Designing an antibody against an S4 domain protein

The target is an RNA-binding S4 domain-containing protein from Clostridia, possibly just one domain of it. The site spans strands and loops, with hydrophobic side chains, scattered acids and a stretch rich in lysine and arginine.

Target sequence: MKEVKINTDYITLDQFLKYVGIAETGGKGKQMILDGLVKVNGNIELKRGKKLRSGDIVVVNGHEFIIL

Starting antibody Fv, with heavy and light variable domains: VH: EVQLVQSGAEVKKPGASVKVSCKASGYTFRIFDIHWVRQAPGQGLEWIGGINLVRIKPVYRRKFQGRVTMTADTSTSTVYMELSSLRSEDTAVYYCARRIGSRGLGVWGQGTLVTVSS VL: DVQVTQSPSSLSASVGDRVTITCRSSQSIDDDDVDDDLSWYLHKPGKAPQLLIYEVSKRASGVPDRFSGSGSGTDFTLTISSLQPEDFATYYCMQDEDNRLTFGQGTKVEIK

Folding the sequences together gives this model.
Amino acid sequence: MKEVKINTDYITLDQFLKYVGIAETGGKGKQMILDGLVKVNGNIELKRGKKLRSGDIVVVNGHEFIIL
Amino acid sequence: EVQLVQSGAEVKKPGASVKVSCKASGYTFRIFDIHWVRQAPGQGLEWIGGINLVRIKPVYRRKFQGRVTMTADTSTSTVYMELSSLRSEDTAVYYCARRIGSRGLGVWGQGTLVTVSS
Amino acid sequence: DVQVTQSPSSLSASVGDRVTITCRSSQSIDDDDVDDDLSWYLHKPGKAPQLLIYEVSKRASGVPDRFSGSGSGTDFTLTISSLQPEDFATYYCMQDEDNRLTFGQGTKVEIK
């Protein structure tokens, strides 16, 4: 599990995928989310604007991230 | 076992300050925000504020802005809430709670009774 | 600030009854604006509150499936399908708006 520090109270899921390099652009991140490829806290997340906060866990492409 | 253990009951006079501690154990301390919630006698739950433990940055309910300070000591895994200029209506049980990301307040301390009496 | 109002303030019920508690928020909680969220807590005298439901309808770990949550927009409900002796308590909804938390005033569920 990789720890990912954010500088704000939250980051949106699509911005997160770009931030960690899983998606090259926000648009590609959006599409991955809408395709059901991303889990947040163990559940498939379809909302690109899901706000991720300290302690949220994101799973995508076999990578597991925790937000700090 | 994840636990939040709070400091003991306090009796204060109006105008004084109180500092309640909340010691966390059983998890990586800085991962989760700590929030403070109180319940006055005969009243419901009232949110006071919360603190992010990576940035050590609090957010306070506007009602308490200017009277409350939340701090943390990472070496002891302890969060503090200090409330100043106490009034009788500040008499309450004060709880700390661990926020589990977007899943709400999942772990709570046992509560600390603060009594403000003349 | 967000206002959160519960109804009823109290109710009397028997073991086995279906109980419904409502929570109304002054600001809408929409799927497209994901930051605002609603959760439900149980609180008994002398004990710490306990998380029951998060994200409107998701049960917290270890919470029996007789507890369910539903709703959208400004109107939300907690349902206990068959009340058990351990369910007599005060229940609170809580809205999270931009990392600011607001509790409803509480609903006391008492034995008839």

Numbering runs sequentially along each chain and follows no antibody scheme. All structures and binding effects here are computed, and none is measured. Each variant is made from the best design so far, called the reference, and compared with it.

Is swapping heavy arginine 55 to tyrosine beneficial, detrimental or neutral? Detrimental, by prediction. The arginine forms a salt bridge with target Asp9 and a hydrogen bond to the backbone of target Thr8. Tyrosine cannot supply that charge, which may explain the loss, although the variant has no reliable pose to inspect.

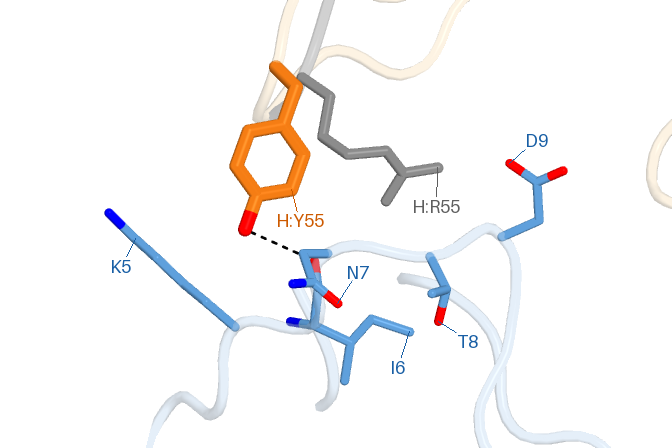
Heavy arginine 55 to tyrosine near target Thr8 and Asp9, with the old side chain gray, the new one orange and target residues blue. Throughout, dashed lines are the polar contacts of just the one model drawn; only those that persist from model to model count as bonds in the text.

Does binding go down after swapping heavy phenylalanine 32 to asparagine, heavy asparagine 52 to threonine and heavy arginine 99 to tryptophan? Yes, predicted binding goes down. In the reference, these residues respectively rest against target Gly55, hydrogen-bond to target Ser54 and sit near the like charge of target Arg53. The variant's placement is uncertain, and no single swap can be blamed.

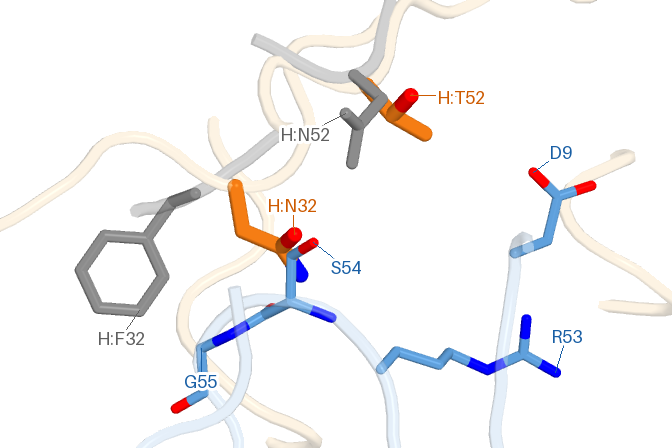
Heavy phenylalanine 32 to asparagine and asparagine 52 to threonine, laid onto the reference pose near target Ser54 and Gly55.

Is binding stronger or weaker with heavy aspartate 33 to asparagine, heavy arginine 103 to glutamate and light aspartate 35 to glutamate? Stronger in the model, and this becomes the reference. Light Asp35 only grazes target Lys51, whereas the longer glutamate lies against target Lys47 and Lys50 and salt-bridges Lys47, despite nearby target Glu45. Heavy 33 stays marginal, and heavy 103 eases off target Asn41.

Elsewhere, light Asp33 gains contacts with target Arg48 and Gly49, heavy Arg99 settles against target Arg53, and heavy Arg55 loses its original bonds. A better fit to the basic loop may be responsible, but the swaps share the credit.

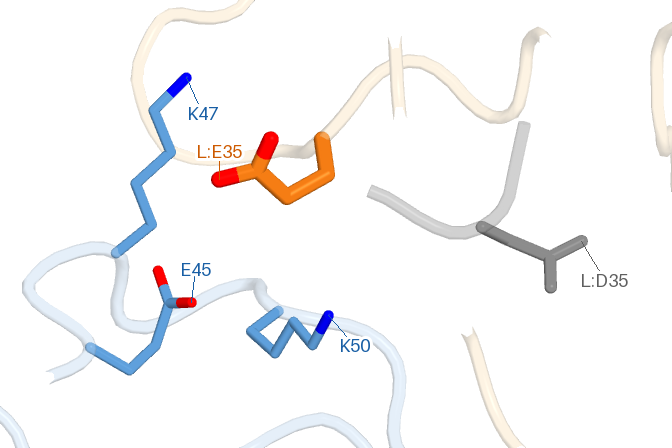
Light aspartate 35 to glutamate near target Glu45, Lys47 and Lys50, with the old binder laid onto the new pose.

Would heavy arginine 30 to tyrosine with heavy arginine 55 to tyrosine give a better binder? No, a roughly equivalent one is predicted, so the reference stays. Heavy 30 trades a salt bridge with target Glu3 for a hydrogen bond and adds packing against target Leu68. Heavy 55, now bonded to the backbone of target Ile6, keeps that bond and adds packing there. The extra packing may offset the lost charge pair.

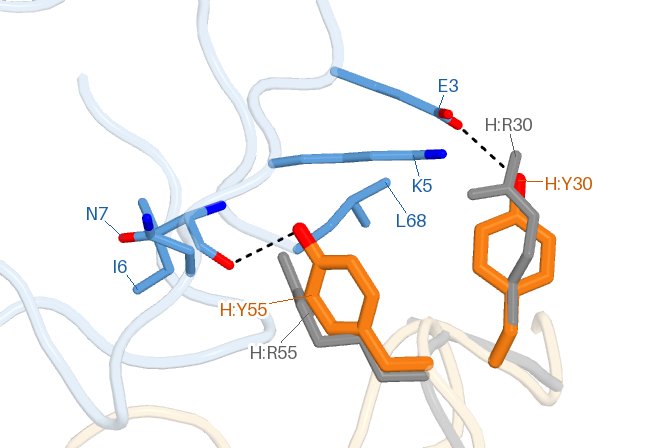
Heavy arginines 30 and 55 to tyrosine, with target Glu3, Ile6 and Leu68.

Is binding diminished by heavy arginine 55 to lysine, heavy glutamate 103 to histidine and light valine 34 to tyrosine? Yes, predicted binding is greatly diminished. Heavy Arg55 bonds to the backbone of target Ile6, while the other two original residues only brush the target. Without a dependable new pose, the contacts do not explain so large a drop.

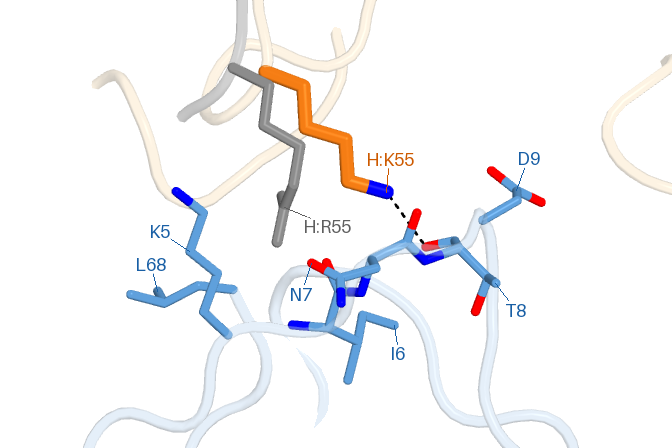
Heavy arginine 55 to lysine beside target Lys5 through Asp9.

How does affinity change with heavy phenylalanine 32 to tyrosine, heavy arginine 99 to tyrosine and light glutamate 35 to aspartate? It is expected to fall. Heavy 32 still rests on target Gly55, but heavy 99 loses its packing against target Arg53, and light 35 shifts its salt bridge from target Lys47 to Lys50. Lost packing may outweigh any relief from separating the arginines.

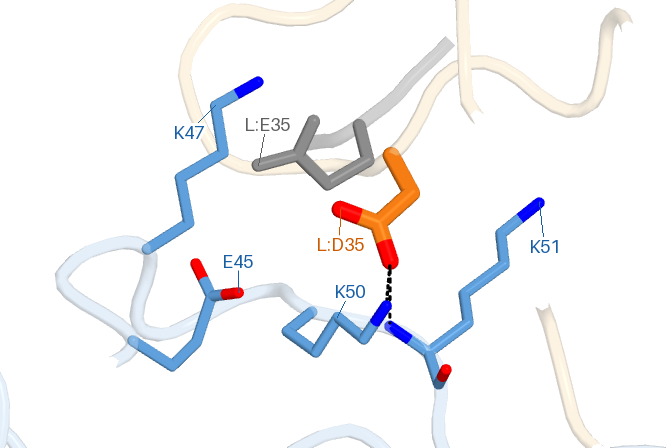
Light glutamate 35 to aspartate among target Glu45, Lys47 and Lys50.

Is pairing heavy isoleucine 31 to phenylalanine with heavy glycine 101 to arginine beneficial, detrimental or neutral? Strongly detrimental, as computed. Heavy Ile31 packs against target Ile66, and both original residues hydrogen-bond to target Ser54 through their backbones. Such a close approach may leave little room for larger side chains, though the variant cannot be placed with confidence.

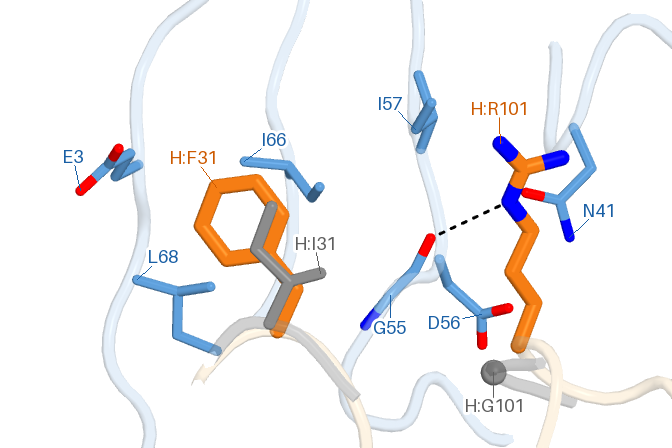
Heavy isoleucine 31 to phenylalanine and glycine 101 to arginine, with target Gly55, Asp56 and Ile66.

Does binding go down after heavy asparagine 52 to lysine and light glutamate 35 to threonine? No, predicted binding goes up, and both swaps enter the reference. Heavy Asn52 has no stable partner at this stage, whereas lysine reaches the backbone of target Ile6 and Leu68, where its amino group can donate hydrogen bonds. Light Thr35 gives up the salt bridge to target Lys47 but still touches it, and removes a negative charge near target Glu45. Light Asn99 also gains a backbone bond to target Asp9, while heavy Arg55 releases target Ile6.

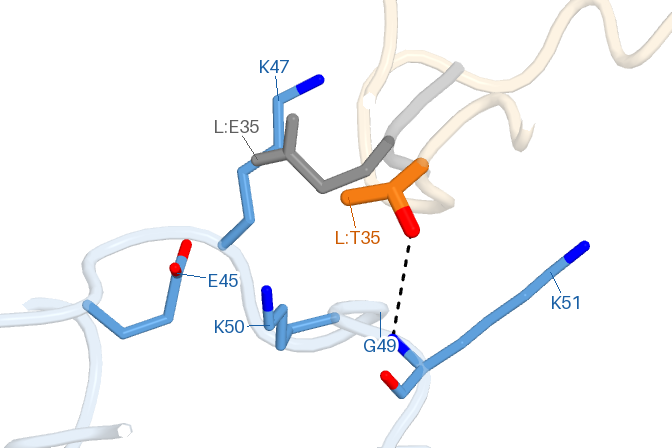
Light glutamate 35 to threonine near target Glu45, Lys47 and Lys50.

Is binding stronger or weaker with heavy arginine 55 to tyrosine and heavy lysine 57 to arginine? Stronger by prediction, making this the reference. Heavy Tyr55 keeps the hydrogen bond that arginine now makes to target Asn7 and adds packing there. Heavy Arg57 reaches that residue's backbone, where lysine has no lasting contact. Heavy Lys52 also gains a bond to target Ser54. Tyrosine may suit heavy 55 now that there is no salt bridge to sacrifice, though its contribution is not isolated.

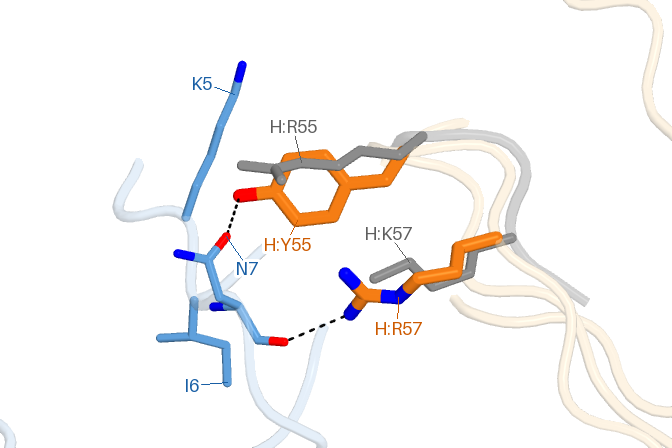
Heavy arginine 55 to tyrosine and lysine 57 to arginine, with target Lys5, Ile6 and Asn7.

Would heavy serine 102 to tyrosine with light threonine 35 to glutamate give a better binder? No, a far worse one is predicted, with no trustworthy pose. Heavy Ser102 hydrogen-bonds to target Lys50 and Asp56, while light Thr35 lies against target Lys50 and bonds to the backbone of target Lys51. An earlier reference accommodates glutamate at light 35, so suspicion leans toward the bulky ring replacing serine.

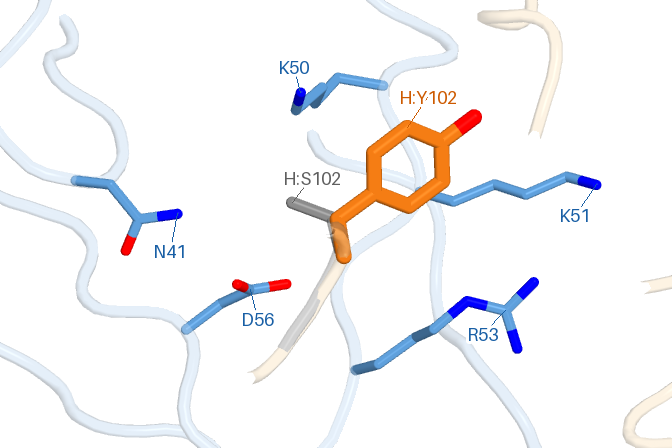
Heavy serine 102 to tyrosine near target Asn41, Lys50 and Asp56.

Is binding diminished by heavy lysine 52 to asparagine alone? Yes, modelled binding is sharply diminished. The bonds to target Ser54 and the target Leu68 backbone disappear, and heavy Arg57 loses its hold on target Asn7. This single swap shows the lysine's importance to the reference, probably because asparagine is too short to span the gap.

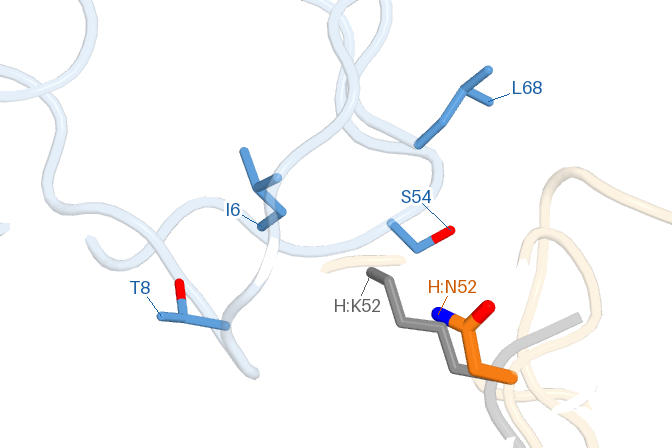
Heavy lysine 52 to asparagine, with target Ile6, Ser54 and Leu68.

How does affinity change with light threonine 35 to tryptophan, light glutamate 55 to aspartate and light aspartate 96 to histidine? It is expected to fall steeply. Light Trp35 merely skims target Lys47, abandoning threonine's contacts, and light His96 replaces a salt bridge to target Arg53 with a backbone hydrogen bond. Light Asp55 preserves the salt bridge to target Lys50, but light Asp33 loses target Arg48. The grip on the basic loop appears to loosen in several places.

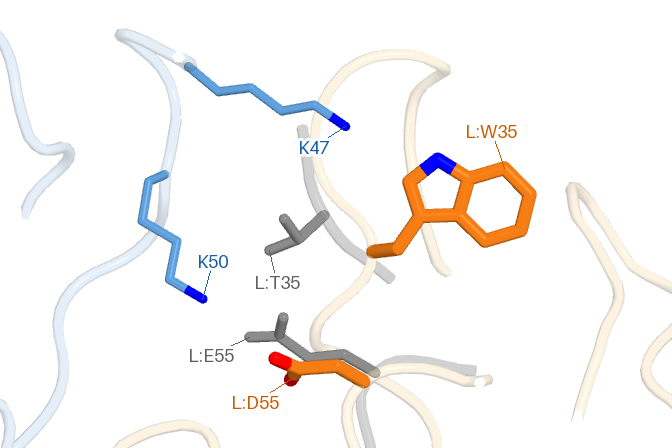
Light threonine 35 to tryptophan and glutamate 55 to aspartate near target Lys47 and Lys50, with the old binder laid onto the new pose.

Is heavy tyrosine 55 to histidine with light aspartate 33 to tyrosine beneficial, detrimental or neutral? Detrimental in the model. Heavy His55 hardly reaches target Asn7, and heavy Lys52 loses its hydrogen bonds. Light Tyr33 finds new bonds to target Thr12 and Asp14 but forfeits the salt bridge to target Arg48 and the backbone bond to target Gly49. The new contacts apparently fail to repay those lost.

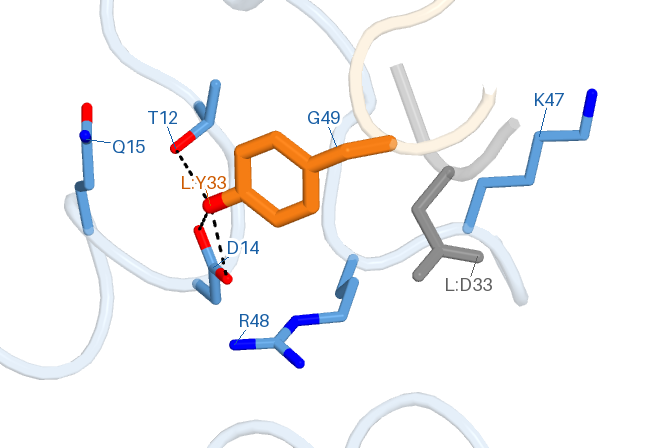
Light aspartate 33 to tyrosine, with target Thr12, Asp14, Arg48 and Gly49.

Does binding go down after light aspartate 37 to methionine? Yes, predicted binding goes down a long way. Aspartate forms salt bridges with target Lys51 and Arg53, whereas uncharged methionine finds no stable partner. Nearby light Thr35 loses its contacts too, suggesting that the acid both pairs charges and positions its own loop.

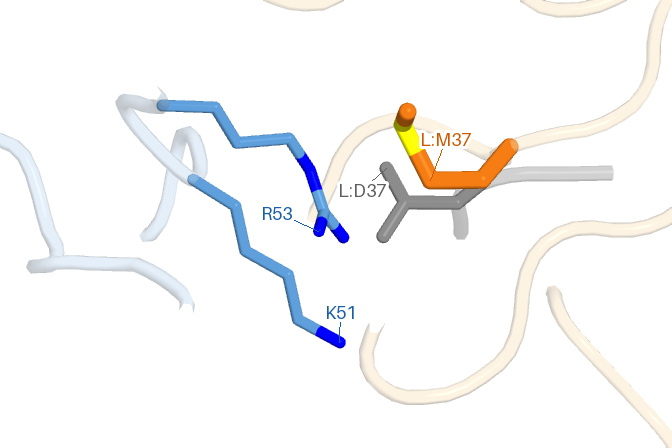
Light aspartate 37 to methionine beside target Lys51 and Arg53.

Is binding stronger or weaker with heavy tyrosine 55 to arginine and light lysine 58 to valine? Weaker, as computed. Valine removes a positive charge near target Lys50, but heavy 55 and heavy Arg57 both let go of target Asn7, and heavy Lys52 loses target Ser54. Those losses plausibly outweigh the reduced repulsion.

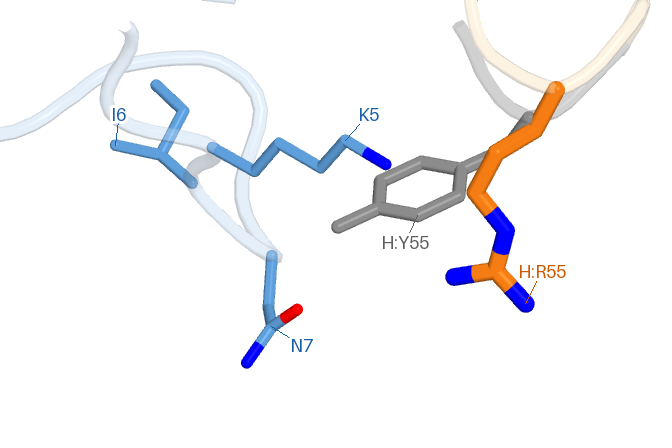
Heavy tyrosine 55 to arginine near target Lys5, Ile6 and Asn7.

Would heavy serine 102 to arginine with light valine 34 to tyrosine give a better binder? No, the prediction is a much worse binder of uncertain placement. Light Val34 only grazes the target, while heavy Ser102 bonds to target Lys50 and Asp56. Arginine could crowd that spot and repel the lysine. However, light Tyr34 also appears in an earlier large loss, so either swap may be responsible.

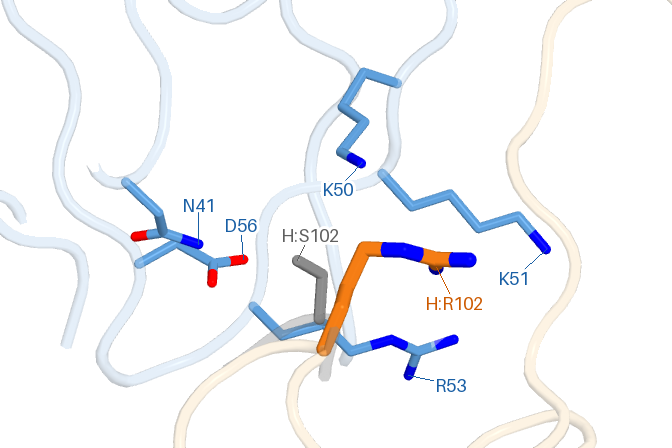
Heavy serine 102 to arginine among target Lys50, Arg53 and Asp56.

Is binding diminished by heavy arginine 99 to serine and light asparagine 99 to glutamine? Yes, severely, in the model. Light Gln99 retains asparagine's packing and backbone bond with target Asp9, but heavy Ser99 loses contact with target Arg53. Arginines can stack despite their like charges, so that lost packing is a plausible cause.

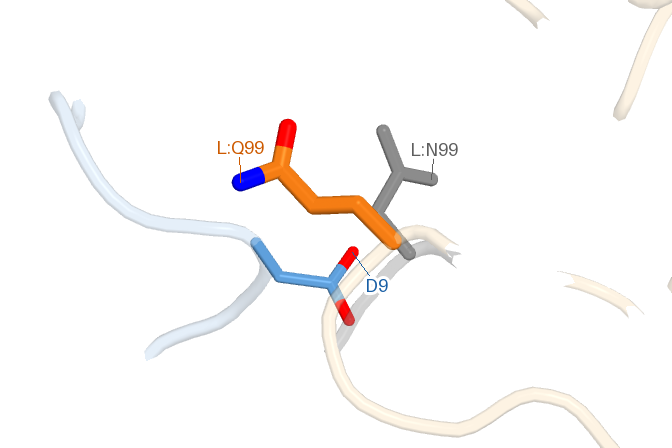
Light asparagine 99 to glutamine beside target Asp9.

How does light asparagine 99 to glycine change affinity? It is predicted to raise it, and the variant becomes the reference. The backbone bond to target Asp9 survives while the packing there goes, as does a bond from light Asp32 to target Lys47. These contacts do not explain the gain, though glycine may relieve crowding or backbone strain.

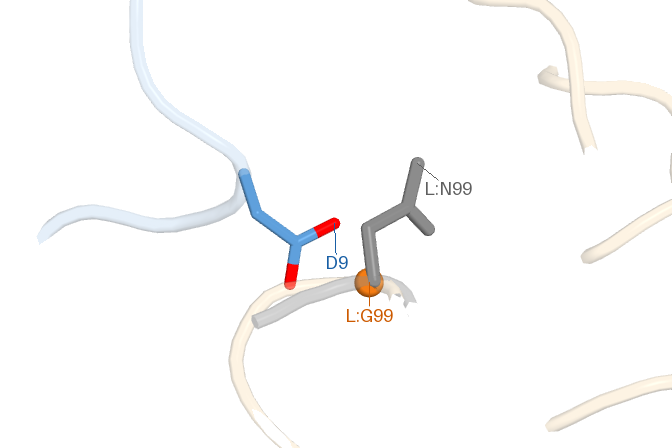
Light asparagine 99 to glycine beside target Asp9.

That variant is the best overall, predicted to bind far better than the start. It carries heavy Asn33, Lys52, Tyr55, Arg57 and Glu103, with light Thr35 and Gly99.

Final sequence: VH: EVQLVQSGAEVKKPGASVKVSCKASGYTFRIFNIHWVRQAPGQGLEWIGGIKLVYIRPVYRRKFQGRVTMTADTSTSTVYMELSSLRSEDTAVYYCARRIGSEGLGVWGQGTLVTVSS VL: DVQVTQSPSSLSASVGDRVTITCRSSQSIDDDDVTDDLSWYLHKPGKAPQLLIYEVSKRASGVPDRFSGSGSGTDFTLTISSLQPEDFATYYCMQDEDGRLTFGQGTKVEIK

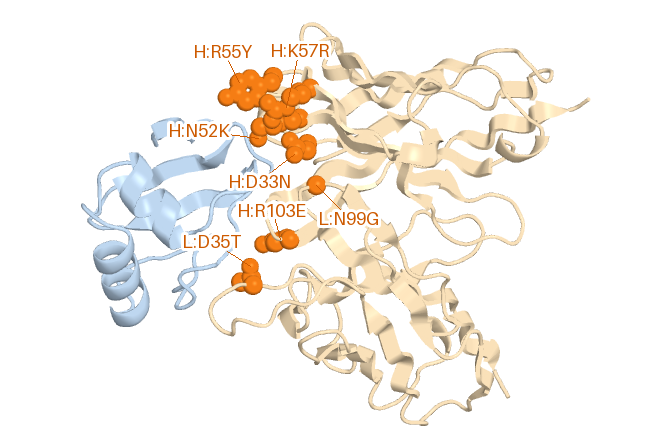
The whole final complex, with the target pale blue, the binder pale orange and side chains that differ from the start as orange spheres.

The predictions favor an acidic light chain facing the target's basic loop. Light Asp31 and Asp33 pair with target Arg48, light Glu55 with target Lys50, light Asp96 with target Arg53, and light Asp37, the one tested alone, with target Lys51 and Arg53. Small, neutral threonine appears to suit light 35, where an acid approaches target Glu45. Glycine is favored at light 99, which bonds through its backbone.

On the heavy chain, the predictions favor long hydrogen-bond donors that reach the target's backbone, most clearly Lys52, along with the pairing of Tyr55 and Arg57 at target Asn7. On evidence from combined swaps, they also favor keeping heavy Ile31, Phe32 and Arg99 for packing, and keeping heavy Gly101 and Ser102 small. They disfavor shortening heavy 52, removing the acids that meet the basic loop, adding bulk where the backbones come close, and giving up a packed contact merely to separate like charges.